Mutating a minibinder against an RlpA family protein

The binder covers a surface made mostly of loops, with aromatic, glycine and charged residues, on the septal ring lytic transglycosylase RlpA family protein of Deinococcus rubellus. The binder is a helical miniprotein of 81 residues. All structures and binding outcomes here are computed, and none has been tested by experiment.

Target sequence: MRLRGWLIAATLLASPTALAVRGQAVYYGGKYNPHTRMTAAHRTLPLGSWVRVSLSNGHSVDVLINDRGPFGNSRRIVDLSRTAAARLGILSKGVTEVDVRVLKYGRTGSVRR

Starting binder: ESPSDKIKRLVKEGEYEKLKKFLAKFFPDAGKYAEKVIKILRLSADGNIAEARKLAAEIPSPDIREMLLIMAQVYEDERNQ

A model of the two together, with the target as the first chain:
């Protein structure tokens, strides 16, 4: 069996100066990604960015921004994959207040070739 | 299936009644602009991005306008890959 892309979860460093943005999380089915199911949609962050989505109780998940949205109400700032929403513990809650903090920005140039 | 991917799929399949119903979940005024929204999404899907943006900017509903501009960018990015 060939192991590729060693899991280096510790290489994702939270920026101590990044501002958290408060708003609502929603979730839908999520967009496929071959490397992780921990994904989300965001309106403007570069695709490939990683964010931490946190509840007031301290629970959080780290998700890859791989899609655009949420659509509609501007209070909704992130649309989690179902896997990420389950991990965060919000499947029974629906729309949920969260803080979103950028961990790493994606590379805009690699998306636009 | 994400909302952005569902919009793309329903446009590709020509399932415009299903698309209207889906958009109504996000936009209370979706019915009012339904035919313009479909036209603009089709323009974006066909690669007519500049015209899609021009027409999207004319939509009075700010939330619908934003969705159309986001989708125009989604289609443009897909074509430039």
């Amino acid at each position: 069996m060939r192991l590729r892309g060693w899991l280096i979860a510790a290489t994702l460093l939270a920026s101590p100066t990044a501002l958290a943005v408060r708003g609502q999380a929603v979730y839908y089915g999520g967009k496929y990604n071959p490397h992780t199911r921990m994904t989300a949609a965001h309106r403007t962050l570069p695709l490939g960015s990683w964010v931490r989505v946190s509840l007031s109780n301290g629970h959080s998940v780290d998700v890859l921004i791989n899609d655009r949205g949420p659509f509609g109400n501007s209070r909704r700032i992130v649309d989690l994959s179902r896997t990420a929403a389950a991990r965060l513990g919000i499947l029974s809650k629906g729309v949920t207040e969260v803080d979103v903090r950028v961990l790493k920005y994606g590379r805009t140039g690699s998306v636009r070739r | 299936e994400s909302p952005s991917d569902k919009i793309k799929r329903l446009v590709k399949e020509g399932e415009y009644e299903k698309l209207k119903k889906f958009l109504a979940k996000f936009f209370p005024d979706a019915g009012k602009y339904a035919e313009k929204v479909i036209k603009i999404l089709r323009l974006s899907a066909d690669g007519n991005i500049a015209e899609a943006r021009k027409l999207a900017a004319e939509i009075p509903s700010p939330d619908i306008r934003e969705m159309l501009l986001i989708m125009a960018q989604v289609y443009e990015d897909e074509r430039n890959q």

Every mutation is in the binder, and residues of the target are marked as such. The starting design is the first running best.

Mutant 1. Glutamine goes in place of Lys8, which sits in helix 1 near the like charge of target Lys31, and isoleucine in place of Glu66, which forms a salt bridge from helix 5 to target Arg43. Predicted binding versus the running best: much weaker. Neither new residue holds a steady contact. Losing the salt bridge probably outweighs any relief from repulsion, though the two mutations are not tested apart.

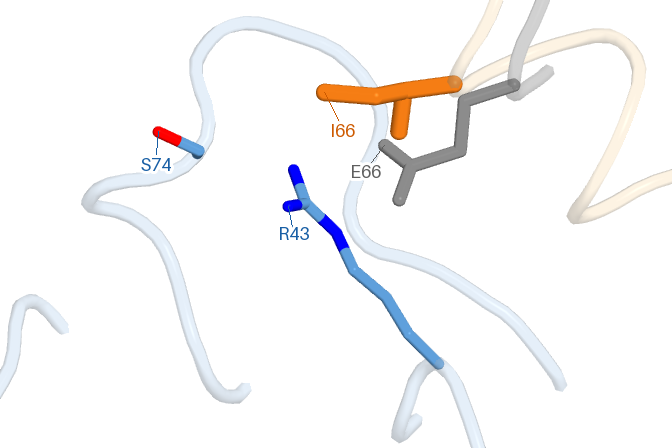
Isoleucine in place of Glu66 with target Arg43 and Ser74; in close-ups the old side chain is gray, the new one orange and target residues blue. In every panel, a dashed line is a polar contact in that particular model; the text counts only contacts that most of the models share.

Mutant 2. Arginine goes in place of Lys8, the neighbor of target Lys31, and glutamate in place of Asn80, which grazes target Arg113 from helix 5. Under these mutations, predicted affinity moves downward. Arg8 keeps a positive charge beside target Lys31, and Glu80 finds no lasting partner. The repulsion apparently persists while a marginal contact disappears.

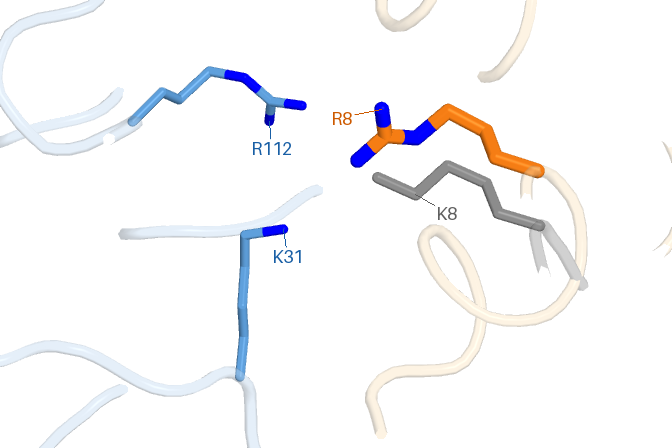
Arginine in place of Lys8, with target Lys31 and Arg112.

Mutant 3. Threonine goes in place of Glu1, which brushes target Gly30, and tryptophan in place of Ile7, which rests against target Phe71 from helix 1. After these mutations, the binder shows a large predicted loss in affinity relative to the running best. It cannot be placed reliably on the target. The bulky indole may crowd target Phe71, although the threonine could also contribute.

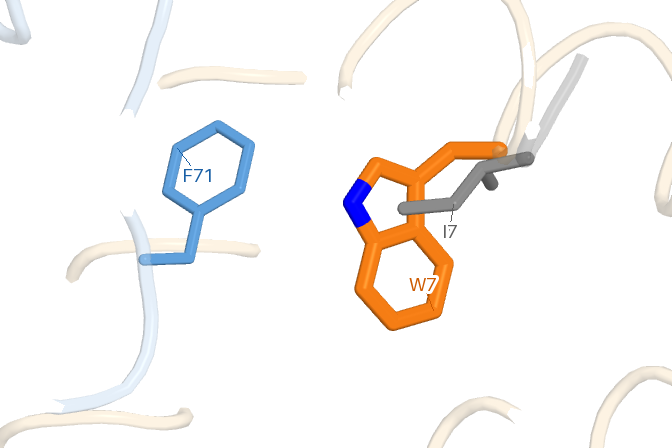
Tryptophan in place of Ile7, with target Phe71.

Mutant 4. Tyrosine goes in place of Asp5, the helix 1 salt-bridge partner of target Lys31, and alanine in place of Glu66, the partner of target Arg43. Carrying these, the binder forms a modelled interaction weaker than that of the running best. Tyr5 makes no steady contact, and Ala66 scarcely reaches target Arg43. Removing the acids that face these basic residues is the likely cost.

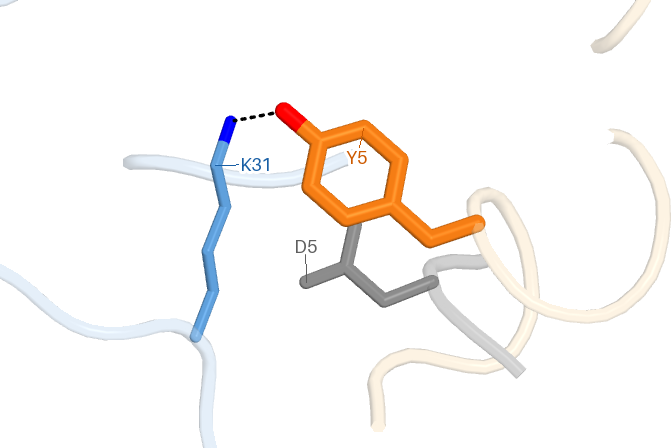
Tyrosine in place of Asp5, with target Lys31.

Mutant 5. Valine goes in place of Phe27, a loop residue lying against target Phe71 and Gly72, and aspartate in place of Met71, which meets target Phe71 from helix 5. Computed binding versus the running best: far weaker. No dependable binding mode emerges. A smaller side chain and a new charge plausibly spoil the nonpolar pocket around the target's ring.

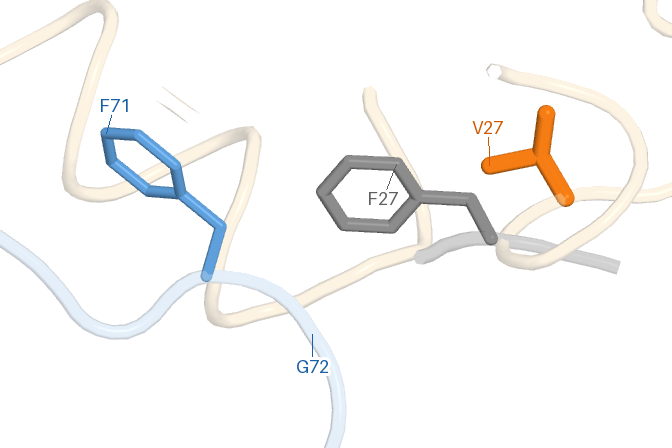
Valine in place of Phe27, laid onto the earlier design's pose, with target Phe71 and Gly72.

Mutant 6. Glutamate goes in place of Asp5, which pairs with target Lys31, and asparagine in place of Asp46, in helix 3 with no steady target contact. Under these mutations, expected affinity moves upward. Glu5 lies against target Lys31, now without a salt bridge, and Asn46 stays uninvolved. The longer acid may fit the lysine better, but the removal of charge at position 46 could also matter. Both mutations enter the running best.

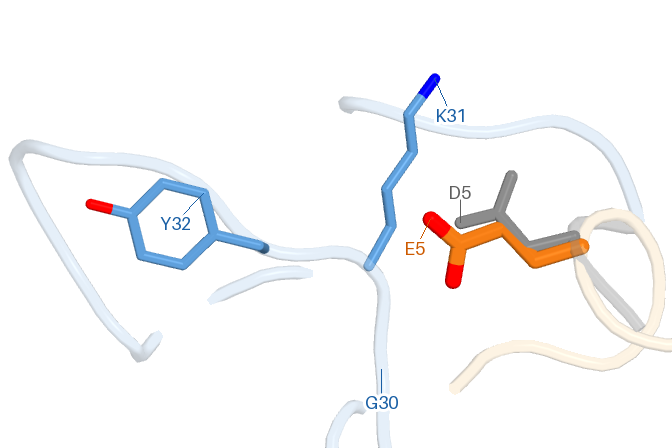
Glutamate in place of Asp5, with target Gly30, Lys31 and Tyr32.

Mutant 7. Glutamine goes in place of Ser2, which touches target Gly30 and Lys31 and hydrogen-bonds to target Asp67. Isoleucine goes in place of Pro3, which sits against target Tyr28 and Phe71. After these mutations, the binder shows a steep predicted loss in affinity. Its position on the target becomes uncertain. Serine followed by proline is a good way to start a helix, and larger residues may disturb both that structure and its close fit.

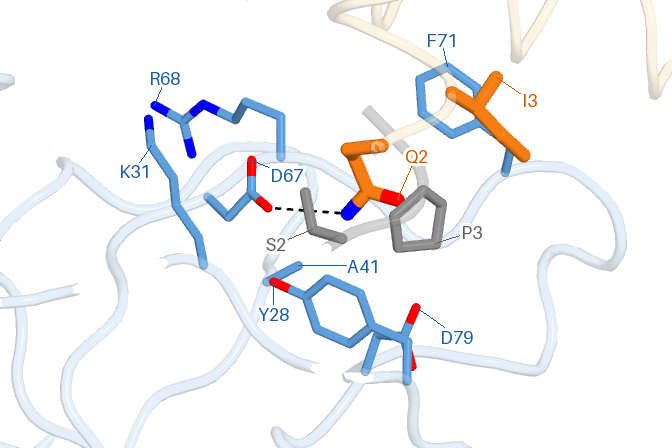
Glutamine in place of Ser2 and isoleucine in place of Pro3, with target Tyr28, Lys31, Ala41, Asp67, Arg68, Phe71 and Asp79.

Mutant 8. Phenylalanine goes in place of Pro3, beside target Tyr28 and Phe71, and tyrosine in place of Glu66, the partner of target Arg43. Carrying these, the binder forms a predicted interaction far weaker than that of the running best. No credible docking is found. A ring may be too large at position 3, and tyrosine cannot supply the charge for a salt bridge.

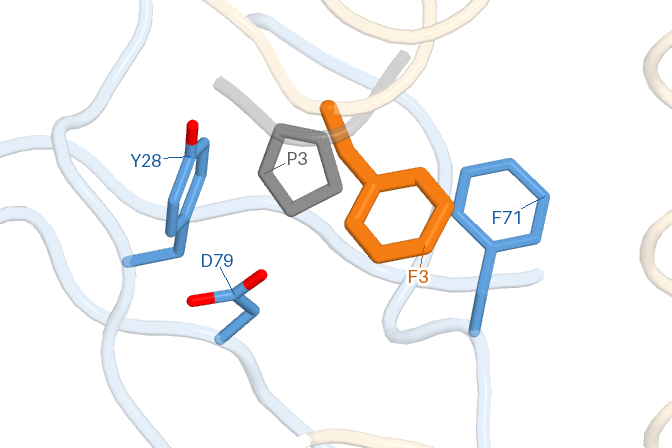
Phenylalanine in place of Pro3, with target Tyr28, Phe71 and Asp79.

Mutant 9. Phenylalanine goes in place of Met67 and leucine in place of Met71, where both methionines press on target Phe71 from helix 5. Predicted binding versus the running best: stronger. Both new residues keep that contact. Elsewhere, Ser2 leaves target Gly30, Ser4 loses its hydrogen bond to target Asp67, and Glu66 stops packing against target Arg43 but keeps the salt bridge. Less flexible nonpolar side chains may enclose the ring well enough to offset this. The pair is carried forward.

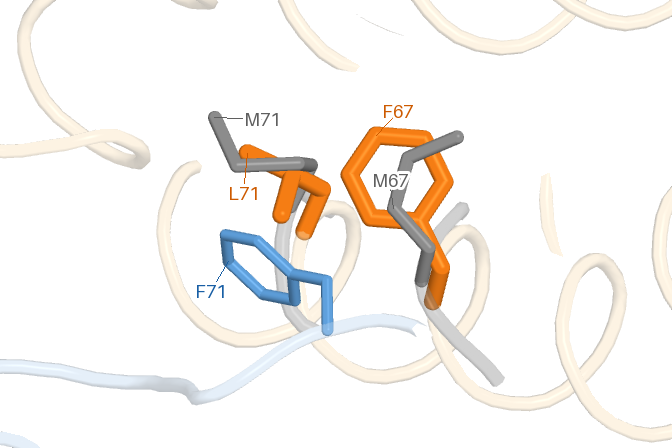
Phenylalanine in place of Met67 and leucine in place of Met71, with target Phe71.

Mutant 10. Serine goes in place of Glu66, still bridged to target Arg43, and tyrosine in place of Phe67, which contacts target Phe71. Under these mutations, modelled affinity moves sharply downward. Ser66 has no steady partner, while Tyr67 stays on target Phe71. Binder Ser4 leaves that ring, and binder Asp63 picks up target Asn73. The missing salt bridge is a likely cause, and a hydroxyl in a nonpolar site may add to it.

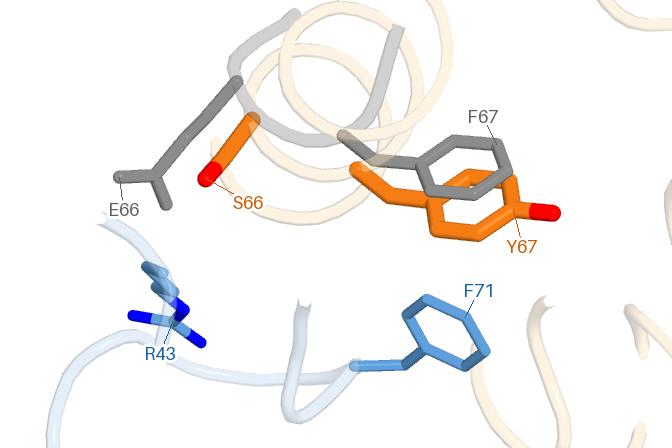
Tyrosine in place of Phe67 and serine in place of Glu66, with target Arg43 and Phe71.

Mutant 11. Leucine goes in place of Ala30 and threonine in place of Val37, both in helix 3 and without steady target contacts. After these mutations, the binder shows a predicted gain in affinity over the running best. Neither new residue engages the target, so contacts do not explain the result; a change in the binder's own packing is one possibility. Both are kept.

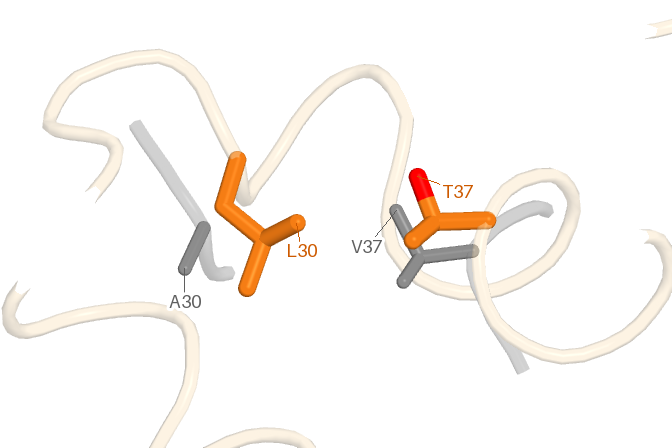
Leucine in place of Ala30 and threonine in place of Val37, with no target residue close enough to draw.

Mutant 12. Histidine goes in place of Phe26, which meets target Tyr28 and Phe71 from helix 2, and threonine in place of Asp63, which lies against target Gly72 from helix 5. Carrying these, the binder forms a computed interaction much weaker than that of the running best. The complex has no trustworthy arrangement. The smaller, more polar histidine may suit the target's aromatic rings poorly, though Thr63 may share responsibility.

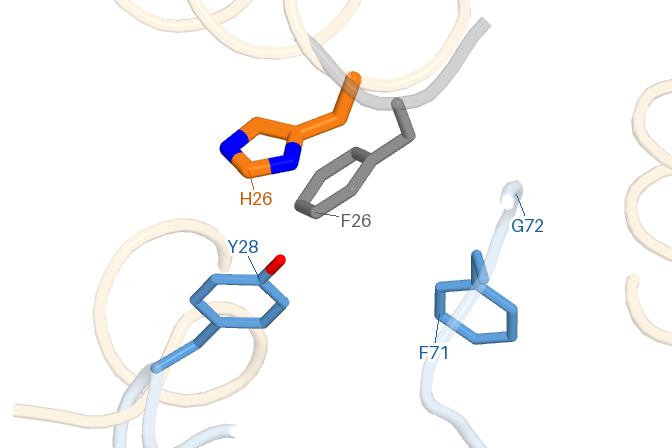
Histidine in place of Phe26, laid onto the earlier design's pose, with target Tyr28, Phe71 and Gly72.

Mutant 13. Tyrosine goes in place of Phe27, against target Phe71 and Gly72, and lysine in place of Phe67, also against target Phe71. Expected binding versus the running best: far weaker. The binder's placement is unresolved. Both mutations bring polar groups into the pocket, where shedding water is probably costly.

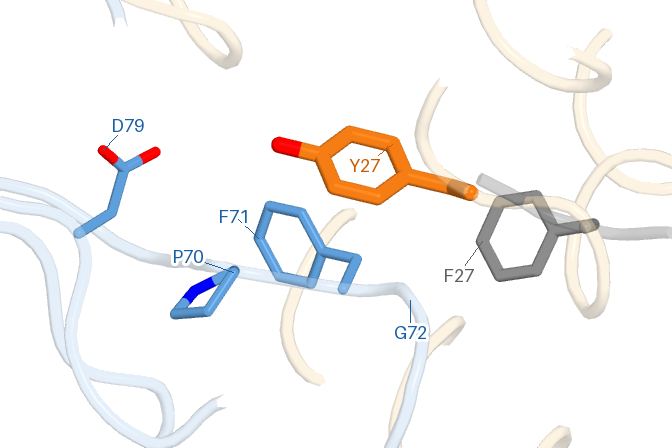
Tyrosine in place of Phe27, with target Pro70, Phe71, Gly72 and Asp79.

Mutant 14. Histidine goes in place of Phe27, beside target Phe71 and Gly72, and glutamine in place of Ile70, which leans on target Arg43 and Arg68 from helix 5. Under these mutations, predicted affinity moves far downward. No convincing complex forms. Arginines offer nonpolar surface as well as charge, so both mutations may sacrifice hydrophobic packing.

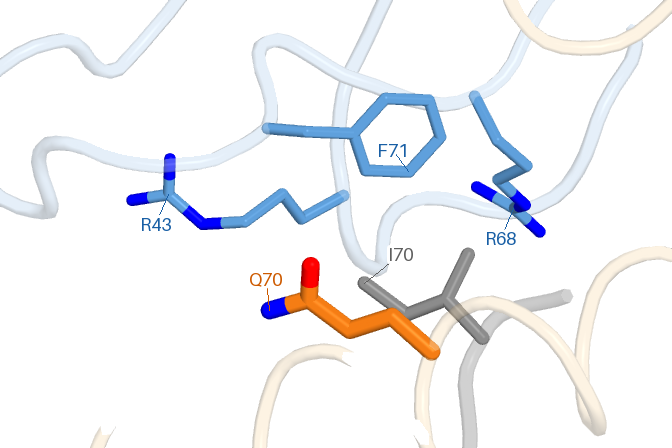
Glutamine in place of Ile70, with target Arg43, Arg68 and Phe71.

Mutant 15. Lysine goes in place of Glu5, which lies along target Lys31, and valine in place of Ile7, which touches target Phe71. After these mutations, the binder shows a large computed loss in affinity. Both positions lose their contacts. Binder Ile70 gains target Phe71, but binder Ser2 and Phe26 let go of target Lys31 and Tyr28, respectively. Lys5 probably repels the target lysine, and valine may be too short to reach the ring.

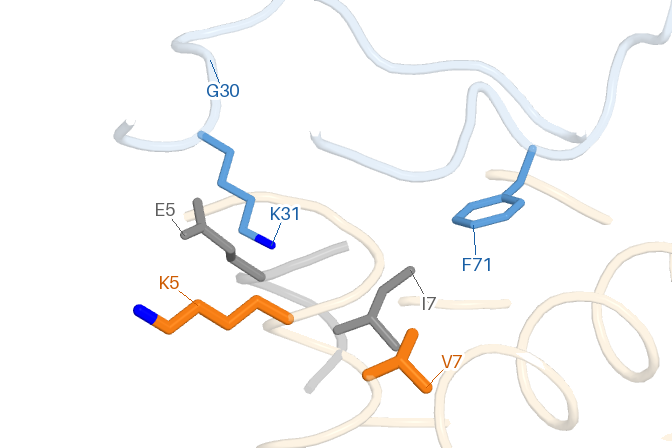
Lysine in place of Glu5 and valine in place of Ile7, with target Gly30, Lys31 and Phe71.

Mutant 16. Glutamate goes in place of Pro3, now resting on target Tyr28, and leucine in place of Ile70, against target Arg43 and Arg68. Carrying these, the binder forms a predicted interaction much weaker than that of the running best. Its orientation cannot be assigned with confidence. Glutamate may fit badly where compact proline meets a ring, and leucine's different branching could also hurt.

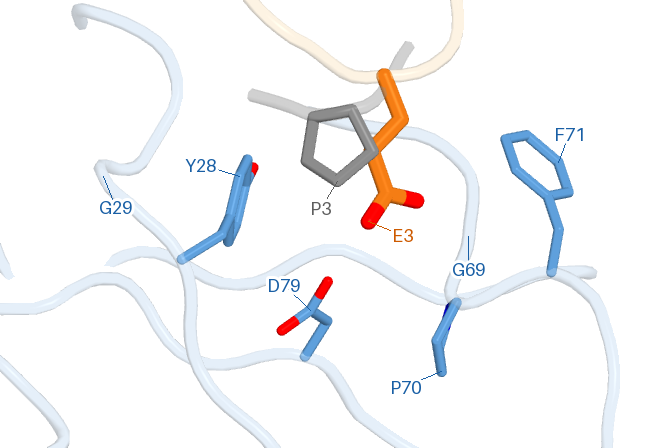
Glutamate in place of Pro3, with target Tyr28, Gly29, Gly69, Pro70, Phe71 and Asp79.

The best design overall is mutant 11, carrying Glu5, Leu30, Thr37, Asn46, Phe67 and Leu71. Its modelled interface is confident, and its predicted binding is far stronger than that of the starting design.

Final binder: ESPSEKIKRLVKEGEYEKLKKFLAKFFPDLGKYAEKTIKILRLSANGNIAEARKLAAEIPSPDIREFLLILAQVYEDERNQ

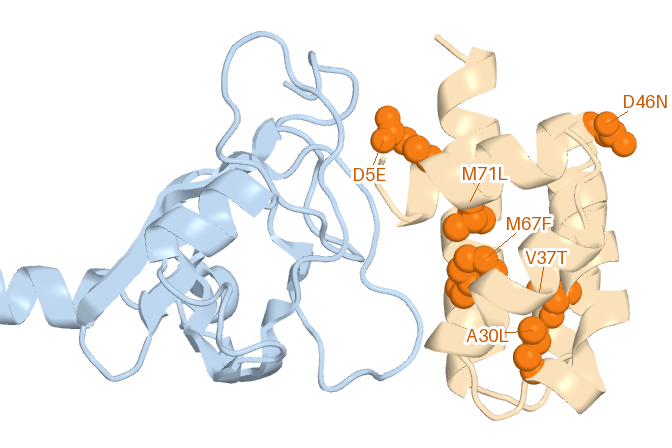
The final complex, with the target pale blue, the binder pale orange and side chains that differ from the start as orange spheres.

The predictions favor a binder that surrounds target Phe71 with nonpolar side chains: Ile7, Phe26, Phe27, Phe67 and Leu71, with small Ser4 alongside. Around this center, they favor keeping binder Ser2 hydrogen-bonded to target Asp67, compact Pro3 on target Tyr28, Asp63 against target Gly72, and aliphatic Ile70 and Val74 against the target's arginines. Acids suit the basic edges, with binder Glu5 beside target Lys31 and Glu66 bridged to target Arg43.

They disfavor polar or charged groups around target Phe71, a larger or smaller residue at binder position 7, replacement of Ser2, Pro3 or Ile70, and loss of either glutamate. Because every mutant changes two positions, these preferences are inferred from pairs and remain unproven for any single residue.